A binder for 4a-hydroxytetrahydrobiopterin dehydratase, here from an unclassified Chloroflexota bacterium, faces a mixed chemical problem. The site combines an exposed strand, whose backbone offers hydrogen bonds, with a helix bearing nonpolar, polar and charged side chains. Covering such a surface displaces water, and the binder has to make up for the interactions lost.

The target sequence: MPENETRLDEVALASLLSSETGWIRDGGSLVKTFTFKGFKGAVSFVSRVAEAASAANHHPDIHLERYKTVRIVLTTHIAQGLTDADIDLARRIDAVERPPGS

The starting design, an 88-residue minibinder: MSDEEVLDEWEEFLEKNKKVIEDVTIILKPSDHPKYDYGVDAFINPKKGEKLTDEMKAKGIDLLEKFMIMMGISPEVVKEVIEELKKQ

Modelled complex:
């Protein structure tokens, strides 16, 4: 088996998927859609997600659709599926949507 | 132009043209190019039976350029995306 190239905490994954976070599993990916009041909010969110991704050195697909809806797709390509990096970034993205002190 | 002014101008443009513009799709994805952090695809889709005027296209492209610069996307990627948008 690969030596620590990919790790997936199945308990953490199950917790993420069973919680009210809205993340769903789609094959080898985690997917969540965020809807904002308008384009300004959606674009601001995309920018903040891009910053979090750079900080984590793990990059999702970010789809801005219908001018106020953002669809995030997380996967680890070298693992051909999900890893702890996907779970960690999913939680960071949720925190980015909900500003501190909200 | 500040980030907030760019976002305000975007929202104003889309609201003003809401009857003509059906959707704006912007996709940021991991770049497989060794020099660039993100690949970007962008589309401005008219409503059924409508056409984007040259003025609408030019303004939309200008705003997309400002958005990509605000996000820190490299100048070379920005140039390539803008050239592709002009072909649409």
């Amino acid at each position: 088996m690969p030596e620590n190239e990919t790790r997936l905490d199945e308990v953490a994954l199950a917790s993420l998927l069973s919680s009210e976070t809205g993340w769903i599993r789609d094959g080898g990916s985690l997917v969540k859609t965020f809807t904002f009041k308008g384009f300004k909010g959606a674009v601001s969110f995309v920018s903040r997600v891009a910053e979090a991704a750079s900080a984590a050195n793990h990059h999702p697909d970010i789809h801005l659709e219908r001018y106020k809806t953002v669809r995030i797709v997380l996967t680890t390509h070298i693992a051909q599926g999900l890893t702890d990096a996907d779970i960690d970034l999913a939680r960071r993205i949720d925190a980015v949507e909900r500003p501190p002190g909200s | 132009m500040s980030d907030e002014e760019v976002l305000d101008e975007w929202e104003e443009f889309l609201e003003k043209n809401k009857k003509v513009i059906e959707d704006v799709t912007i996709i940021l994805k991991p770049s497989d190019h060794p020099k660039y952090d993100y690949g970007v695809d962008a589309f401005i889709n008219p409503k059924k039976g409508e056409k984007l005027t040259d003025e609408m296209k030019a303004k939309g492209i200008d705003l997309l350029e400002k958005f990509m610069i605000m996000m820190g996307i490299s100048p070379e990627v920005v140039k390539e995306v803008i050239e592709e948008l002009k072909k649409q």

All structures and binding effects described here come from computation, not measurement. Each trial edits the incumbent, the best design so far. Edited residues always belong to the binder, and the partners they touch belong to the target.

The first trial puts tryptophan in place of Tyr38, which sits on the binder's second strand and rests against Ala50. The modelled interface improves, and the edit is kept. Trp38 retains Ala50 and adds Ala53, His59 and Ile62, so its broader ring probably bridges the target's helix, loop and strand better.

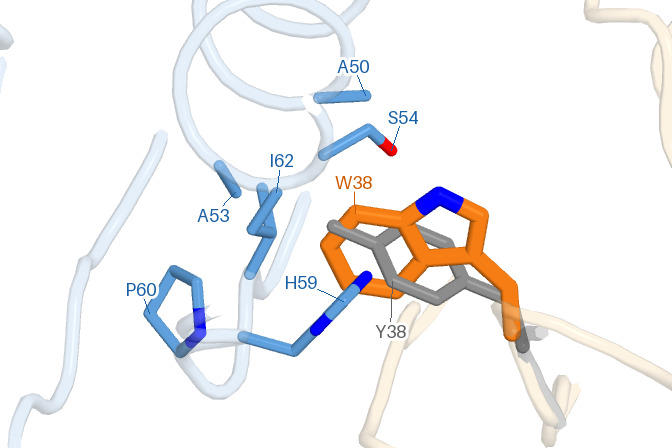
Tryptophan in place of Tyr38 near the target's Ala50, Ala53, His59 and Ile62, with the old side chain gray, the new one orange and target residues blue. The close-ups each come from a single predicted structure, whose polar contacts are dashed; the text counts only contacts that most of the models share.

Next comes glycine in place of Met71, a residue of the second helix that lies against Val46 and Ser47. This variant ranks lower and is discarded. Gly71 makes no lasting contact, and the binder's Glu11, Asp23 and Ile26 each lose one. Removing the side chain likely uncovers the patch, and glycine may also loosen the helix.

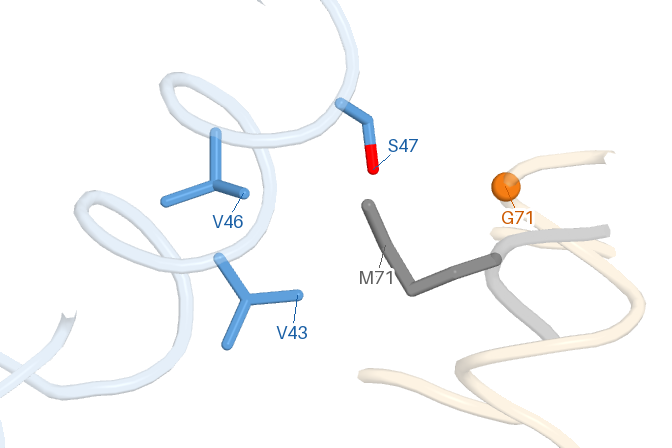
Glycine in place of Met71, beside the target's Val43, Val46 and Ser47.

The third trial combines asparagine in place of Met71 with serine in place of Asp23, a first-strand residue that touches Glu65 and Arg66 and hydrogen-bonds to the Arg66 backbone. The pair is predicted to be deleterious, so the incumbent stays. Ser23 keeps only the packing against Arg66, while Asn71 trades methionine's packing for a hydrogen bond to Ser47. Either edit could be responsible.

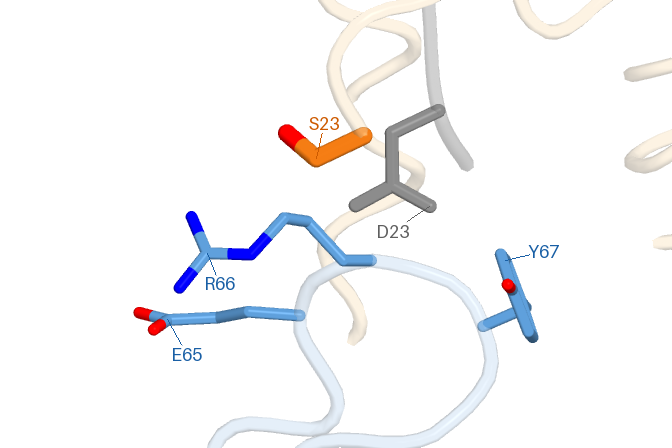
Serine in place of Asp23, with the target's Glu65, Arg66 and Tyr67.

Thr25, on the first strand, only grazes Leu64 and Glu65. With isoleucine in its place, the design ranks higher and becomes the incumbent. Ile25 settles against Glu65, plausibly because it offers more hydrocarbon surface while keeping the branched shape that suits a strand.

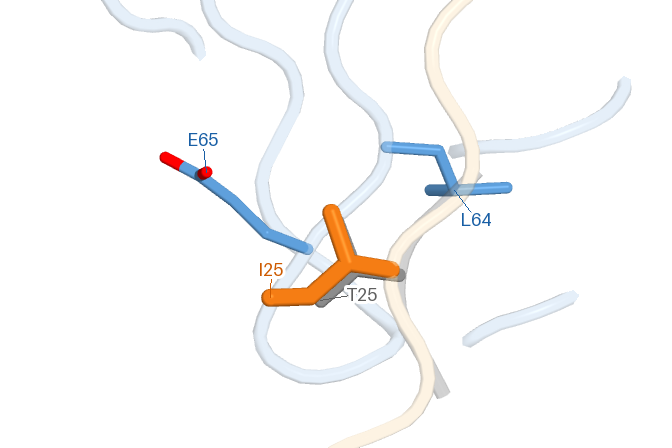
Isoleucine in place of Thr25, next to the target's Leu64 and Glu65.

Methionine is then tried in place of Ile44, a second-strand residue with no persistent target contact. The edit is predicted to be beneficial and is carried forward. Met44 has no such contact either, leaving the gain unexplained by the interface.

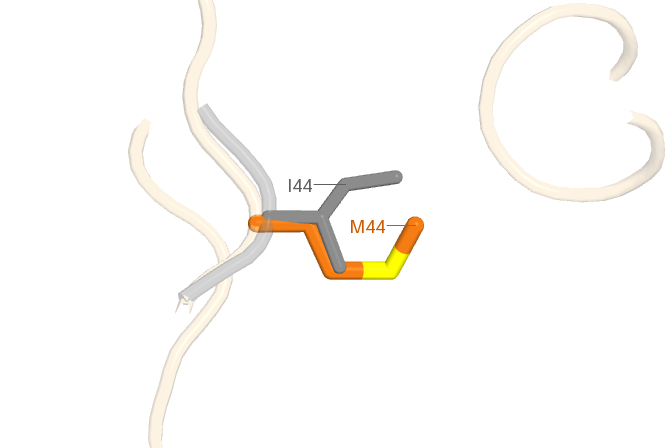
Methionine in place of Ile44, with no target residue near enough to draw.

The sixth trial puts isoleucine in place of Leu28, which lies against Ile62 and pairs with it through a backbone hydrogen bond. The prediction is neutral, and leucine remains. Ile28 loses the packing but preserves the bond, suggesting that backbone pairing matters more here.

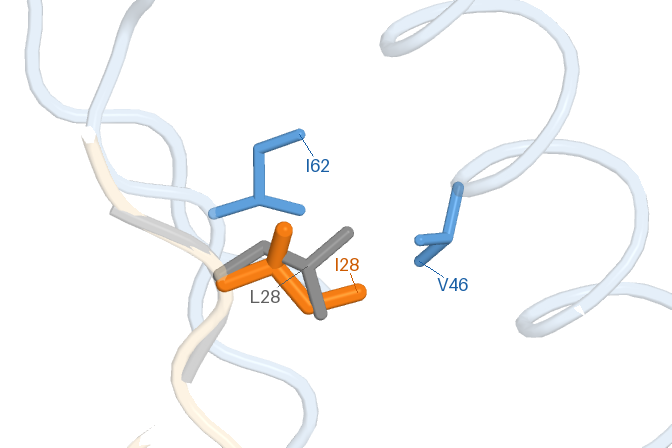
Isoleucine in place of Leu28, near the target's Val46 and Ile62.

On the first helix, Leu7 touches Phe39, Lys40 and Val43. Valine in its place leaves the ranking essentially unchanged and is not adopted. Val7 no longer reaches Val43, but its contacts with Phe39 and Lys40 apparently suffice.

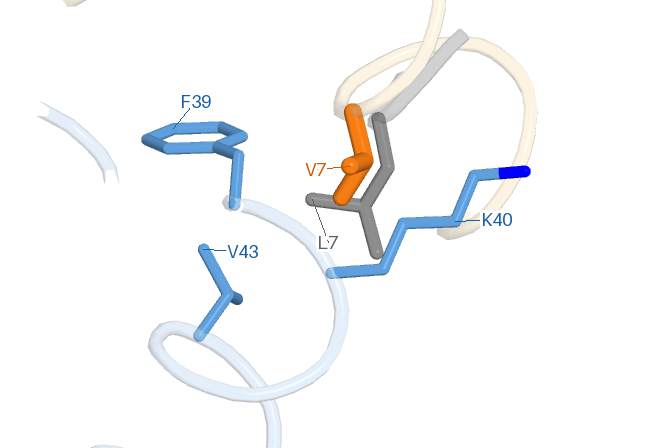
Valine in place of Leu7, facing the target's Phe39, Lys40 and Val43.

Ile26 both packs against Leu64 and hydrogen-bonds to it, backbone to backbone. With methionine in its place, the modelled interface deteriorates sharply, and the edit is dropped. Met26 keeps both interactions, and the binder's Val24 gains a backbone bond to Arg66. However, Leu7 loses the target's Val43, Asp23 its bond to Arg66, and the binder's Asp37 its contact with His59. The flexible, unbranched side chain may seat the strand differently.

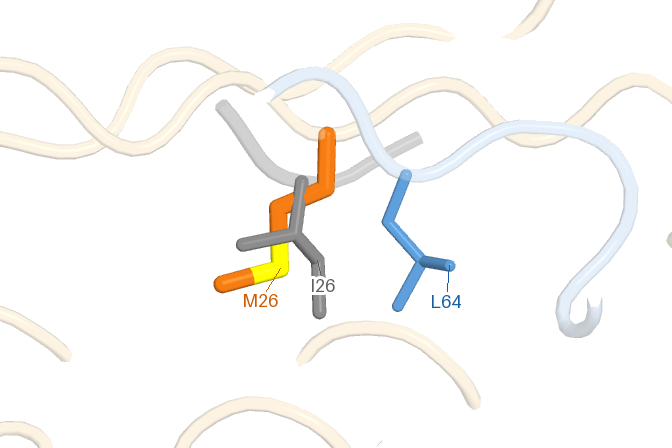
Methionine in place of Ile26, against the target's Leu64.

The ninth trial puts phenylalanine in place of Trp38, which by now touches Ala50, Ala53, His59, Pro60 and Ile62. The variant ranks lower, so tryptophan stays. Phe38 holds all these partners except Ala53. As with tyrosine, a single ring seems too small to cover the patch fully.

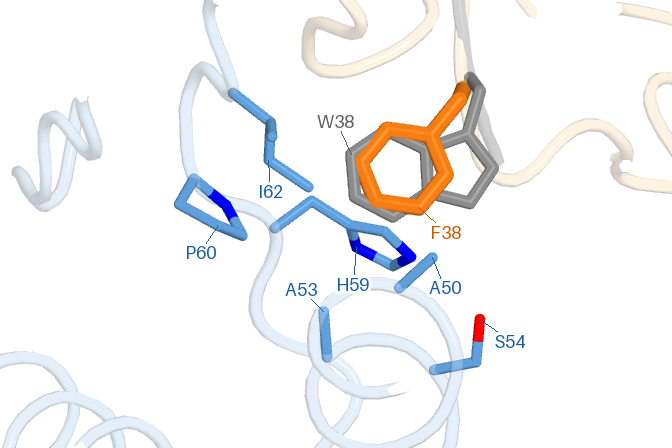
Phenylalanine in place of Trp38, among the target's Ala50, Ala53, His59, Pro60 and Ile62.

Leucine is tried in place of Lys29, a first-strand residue that just brushes Pro60 and Asp61. The edit is predicted to be strongly deleterious and is set aside. Leu29 packs against Asp61, and the binder's Phe67 gains Phe39, while Asp37 loses His59. Swapping a positive charge for hydrocarbon beside the target's carboxylate may be costly, even though the lysine forms no salt bridge.

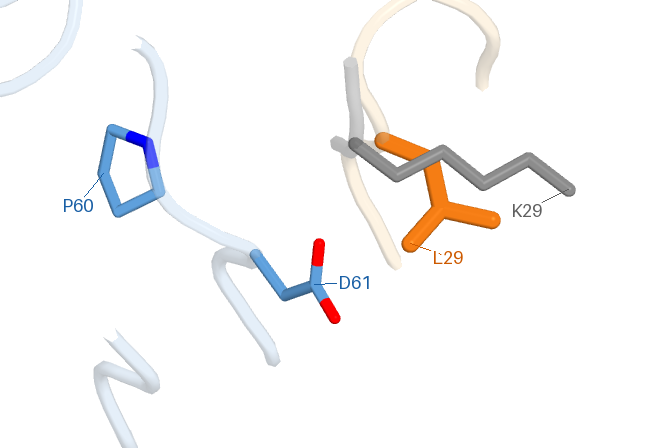
Leucine in place of Lys29, beside the target's Pro60 and Asp61.

Another edit puts serine in place of Leu7, again in contact with Phe39, Lys40 and Val43. This design ranks far lower, and the incumbent stands. Ser7 touches only Phe39. Since valine also gives up Val43 without penalty, the likelier cause is the loss of nonpolar bulk against Phe39 and the hydrocarbon stem of Lys40.

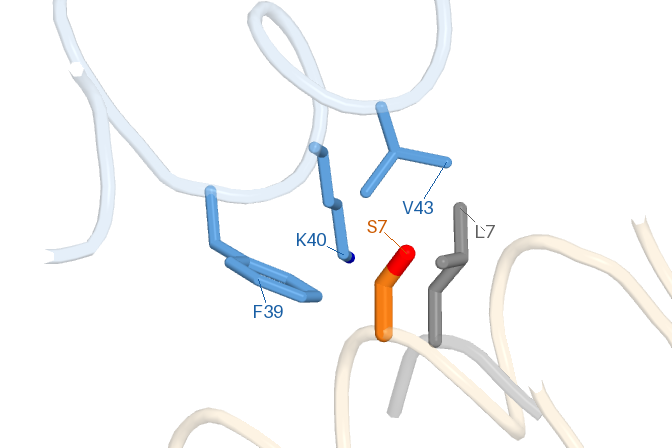
Serine in place of Leu7, facing the target's Phe39, Lys40 and Val43.

Glu4, on the same helix, forms a salt bridge with Lys40. Aspartate in its place is predicted to be neutral and is not retained. The shorter Asp4 scarcely reaches Lys40, so this bridge appears dispensable, perhaps because other acidic binder residues lie nearby.

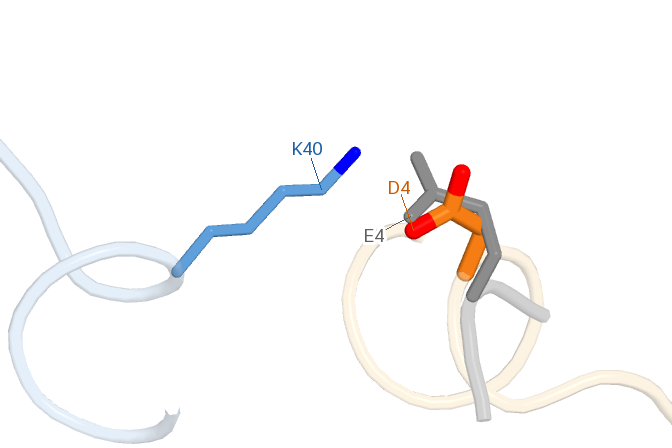
Aspartate in place of Glu4, near the target's Lys40.

The thirteenth trial pairs two first-strand edits: isoleucine in place of Val24, which lightly touches Leu64, Glu65 and Arg66, and tyrosine in place of Pro30, which rests on His59. The variant ranks far lower and is discarded. Its position on the target cannot be modelled with confidence, so no new contacts can be described and neither edit can be singled out.

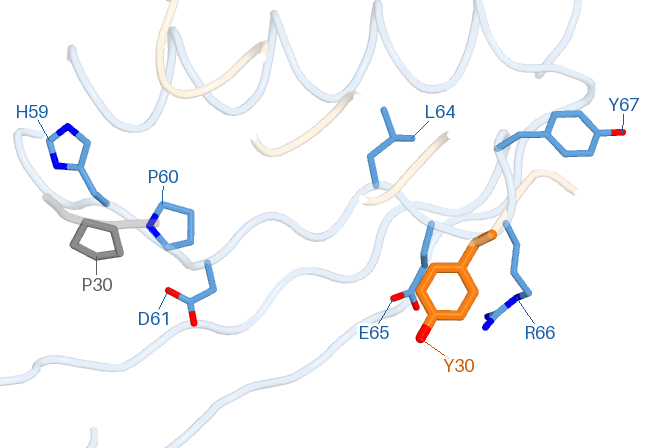
Tyrosine in place of Pro30, with the variant laid onto the earlier design's pose near the target's His59, Pro60 and Asp61.

Asparagine in place of His33, a loop residue with no stable target contact, is then combined with glutamate in place of Met71, which lies on Val46 and Ser47. The modelled interface improves, and both edits enter the incumbent. Asn33 likewise makes no stable contact, while Glu71 gives up Val46 but both packs against Ser47 and hydrogen-bonds to it. That combination may suit a hydroxyl partner, though the two edits' contributions cannot be separated.

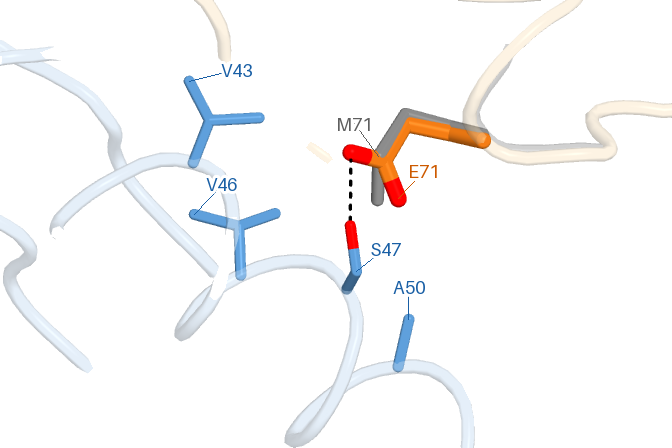
Glutamate in place of Met71, with the target's Val43, Val46, Ser47 and Ala50.

Ile27, within the first strand, lies against His63. With asparagine in its place, the modelled interface deteriorates greatly, and isoleucine is retained. Asn27 hydrogen-bonds to His63, the binder's Ile21 and Glu22 pick up Tyr67, and Leu28 reaches Val46. Meanwhile Glu4 loses its bridge to Lys40, and Leu7 loses Lys40 and Val43. Asparagine favors strands less than isoleucine does, and the binder may shift at the expense of its first helix.

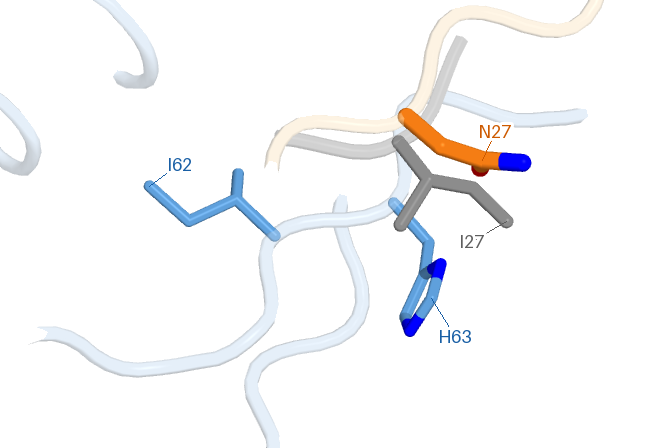
Asparagine in place of Ile27, beside the target's Ile62 and His63.

Tyrosine is tried in place of Glu71, the packing and hydrogen-bonding partner of Ser47. The prediction is strongly deleterious, so glutamate stays. Tyr71 touches Val43, Val46 and Ser47 and hydrogen-bonds to both Ser47 and the Val43 backbone. These added contacts do not explain the decline, though a rigid ring may be hard to accommodate here.

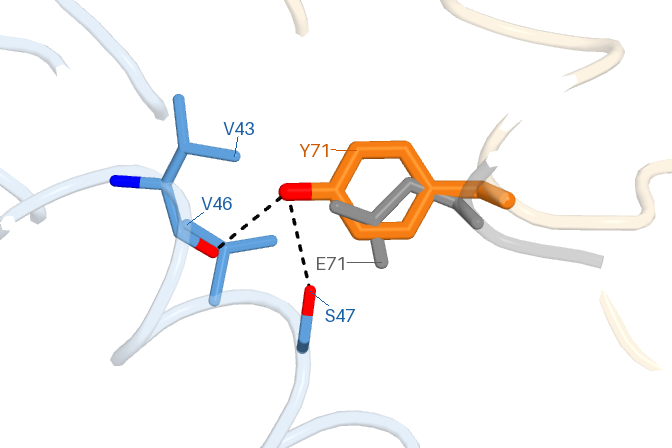
Tyrosine in place of Glu71, against the target's Val43, Val46 and Ser47.

The best design overall carries Ile25, Asn33, Trp38, Met44 and Glu71. It ranks far higher than the starting design, and its interface is predicted with confidence.

Its sequence: MSDEEVLDEWEEFLEKNKKVIEDVIIILKPSDNPKYDWGVDAFMNPKKGEKLTDEMKAKGIDLLEKFMIMEGISPEVVKEVIEELKKQ

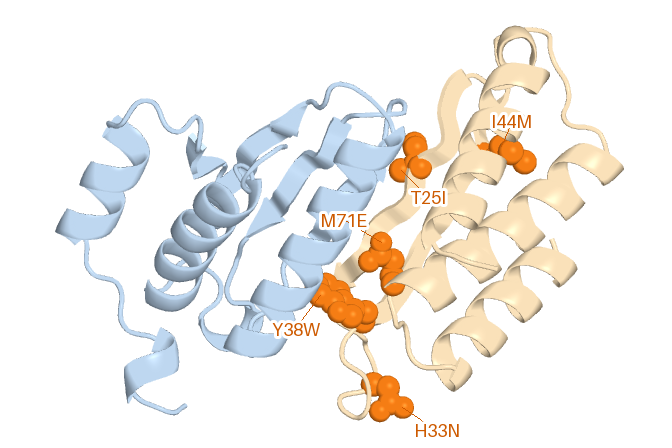
The final complex, with the target pale blue, the binder pale orange and side chains that differ from the start as orange spheres.

For this target, the predictions favor a binder strand whose positions 26 and 28 pair with the backbone of the target's Leu64 and Ile62. Along that strand they prefer isoleucine at 25, 26 and 27 and lysine at 29, and accept leucine or isoleucine at 28. They favor tryptophan at binder position 38, spanning the target's helix, loop and strand, and a nonpolar side chain at 7 against the target's Phe39 and Lys40. Acidic binder residues at 4, 8 and 11 surround that lysine, although the bridge from 4 seems optional. At 71, a long, flexible side chain appears to suit the target's Ser47, with glutamate favored in the company of Asn33. Methionine at 44 is preferred for reasons the contacts do not reveal.

The predictions disfavor serine at binder position 7, methionine at 26, asparagine at 27, leucine at 29, a smaller ring at 38, and glycine or tyrosine at 71. Several of these gain a contact or hydrogen bond and still rank lower, so each new interaction has to be weighed against what the rest of the interface gives up.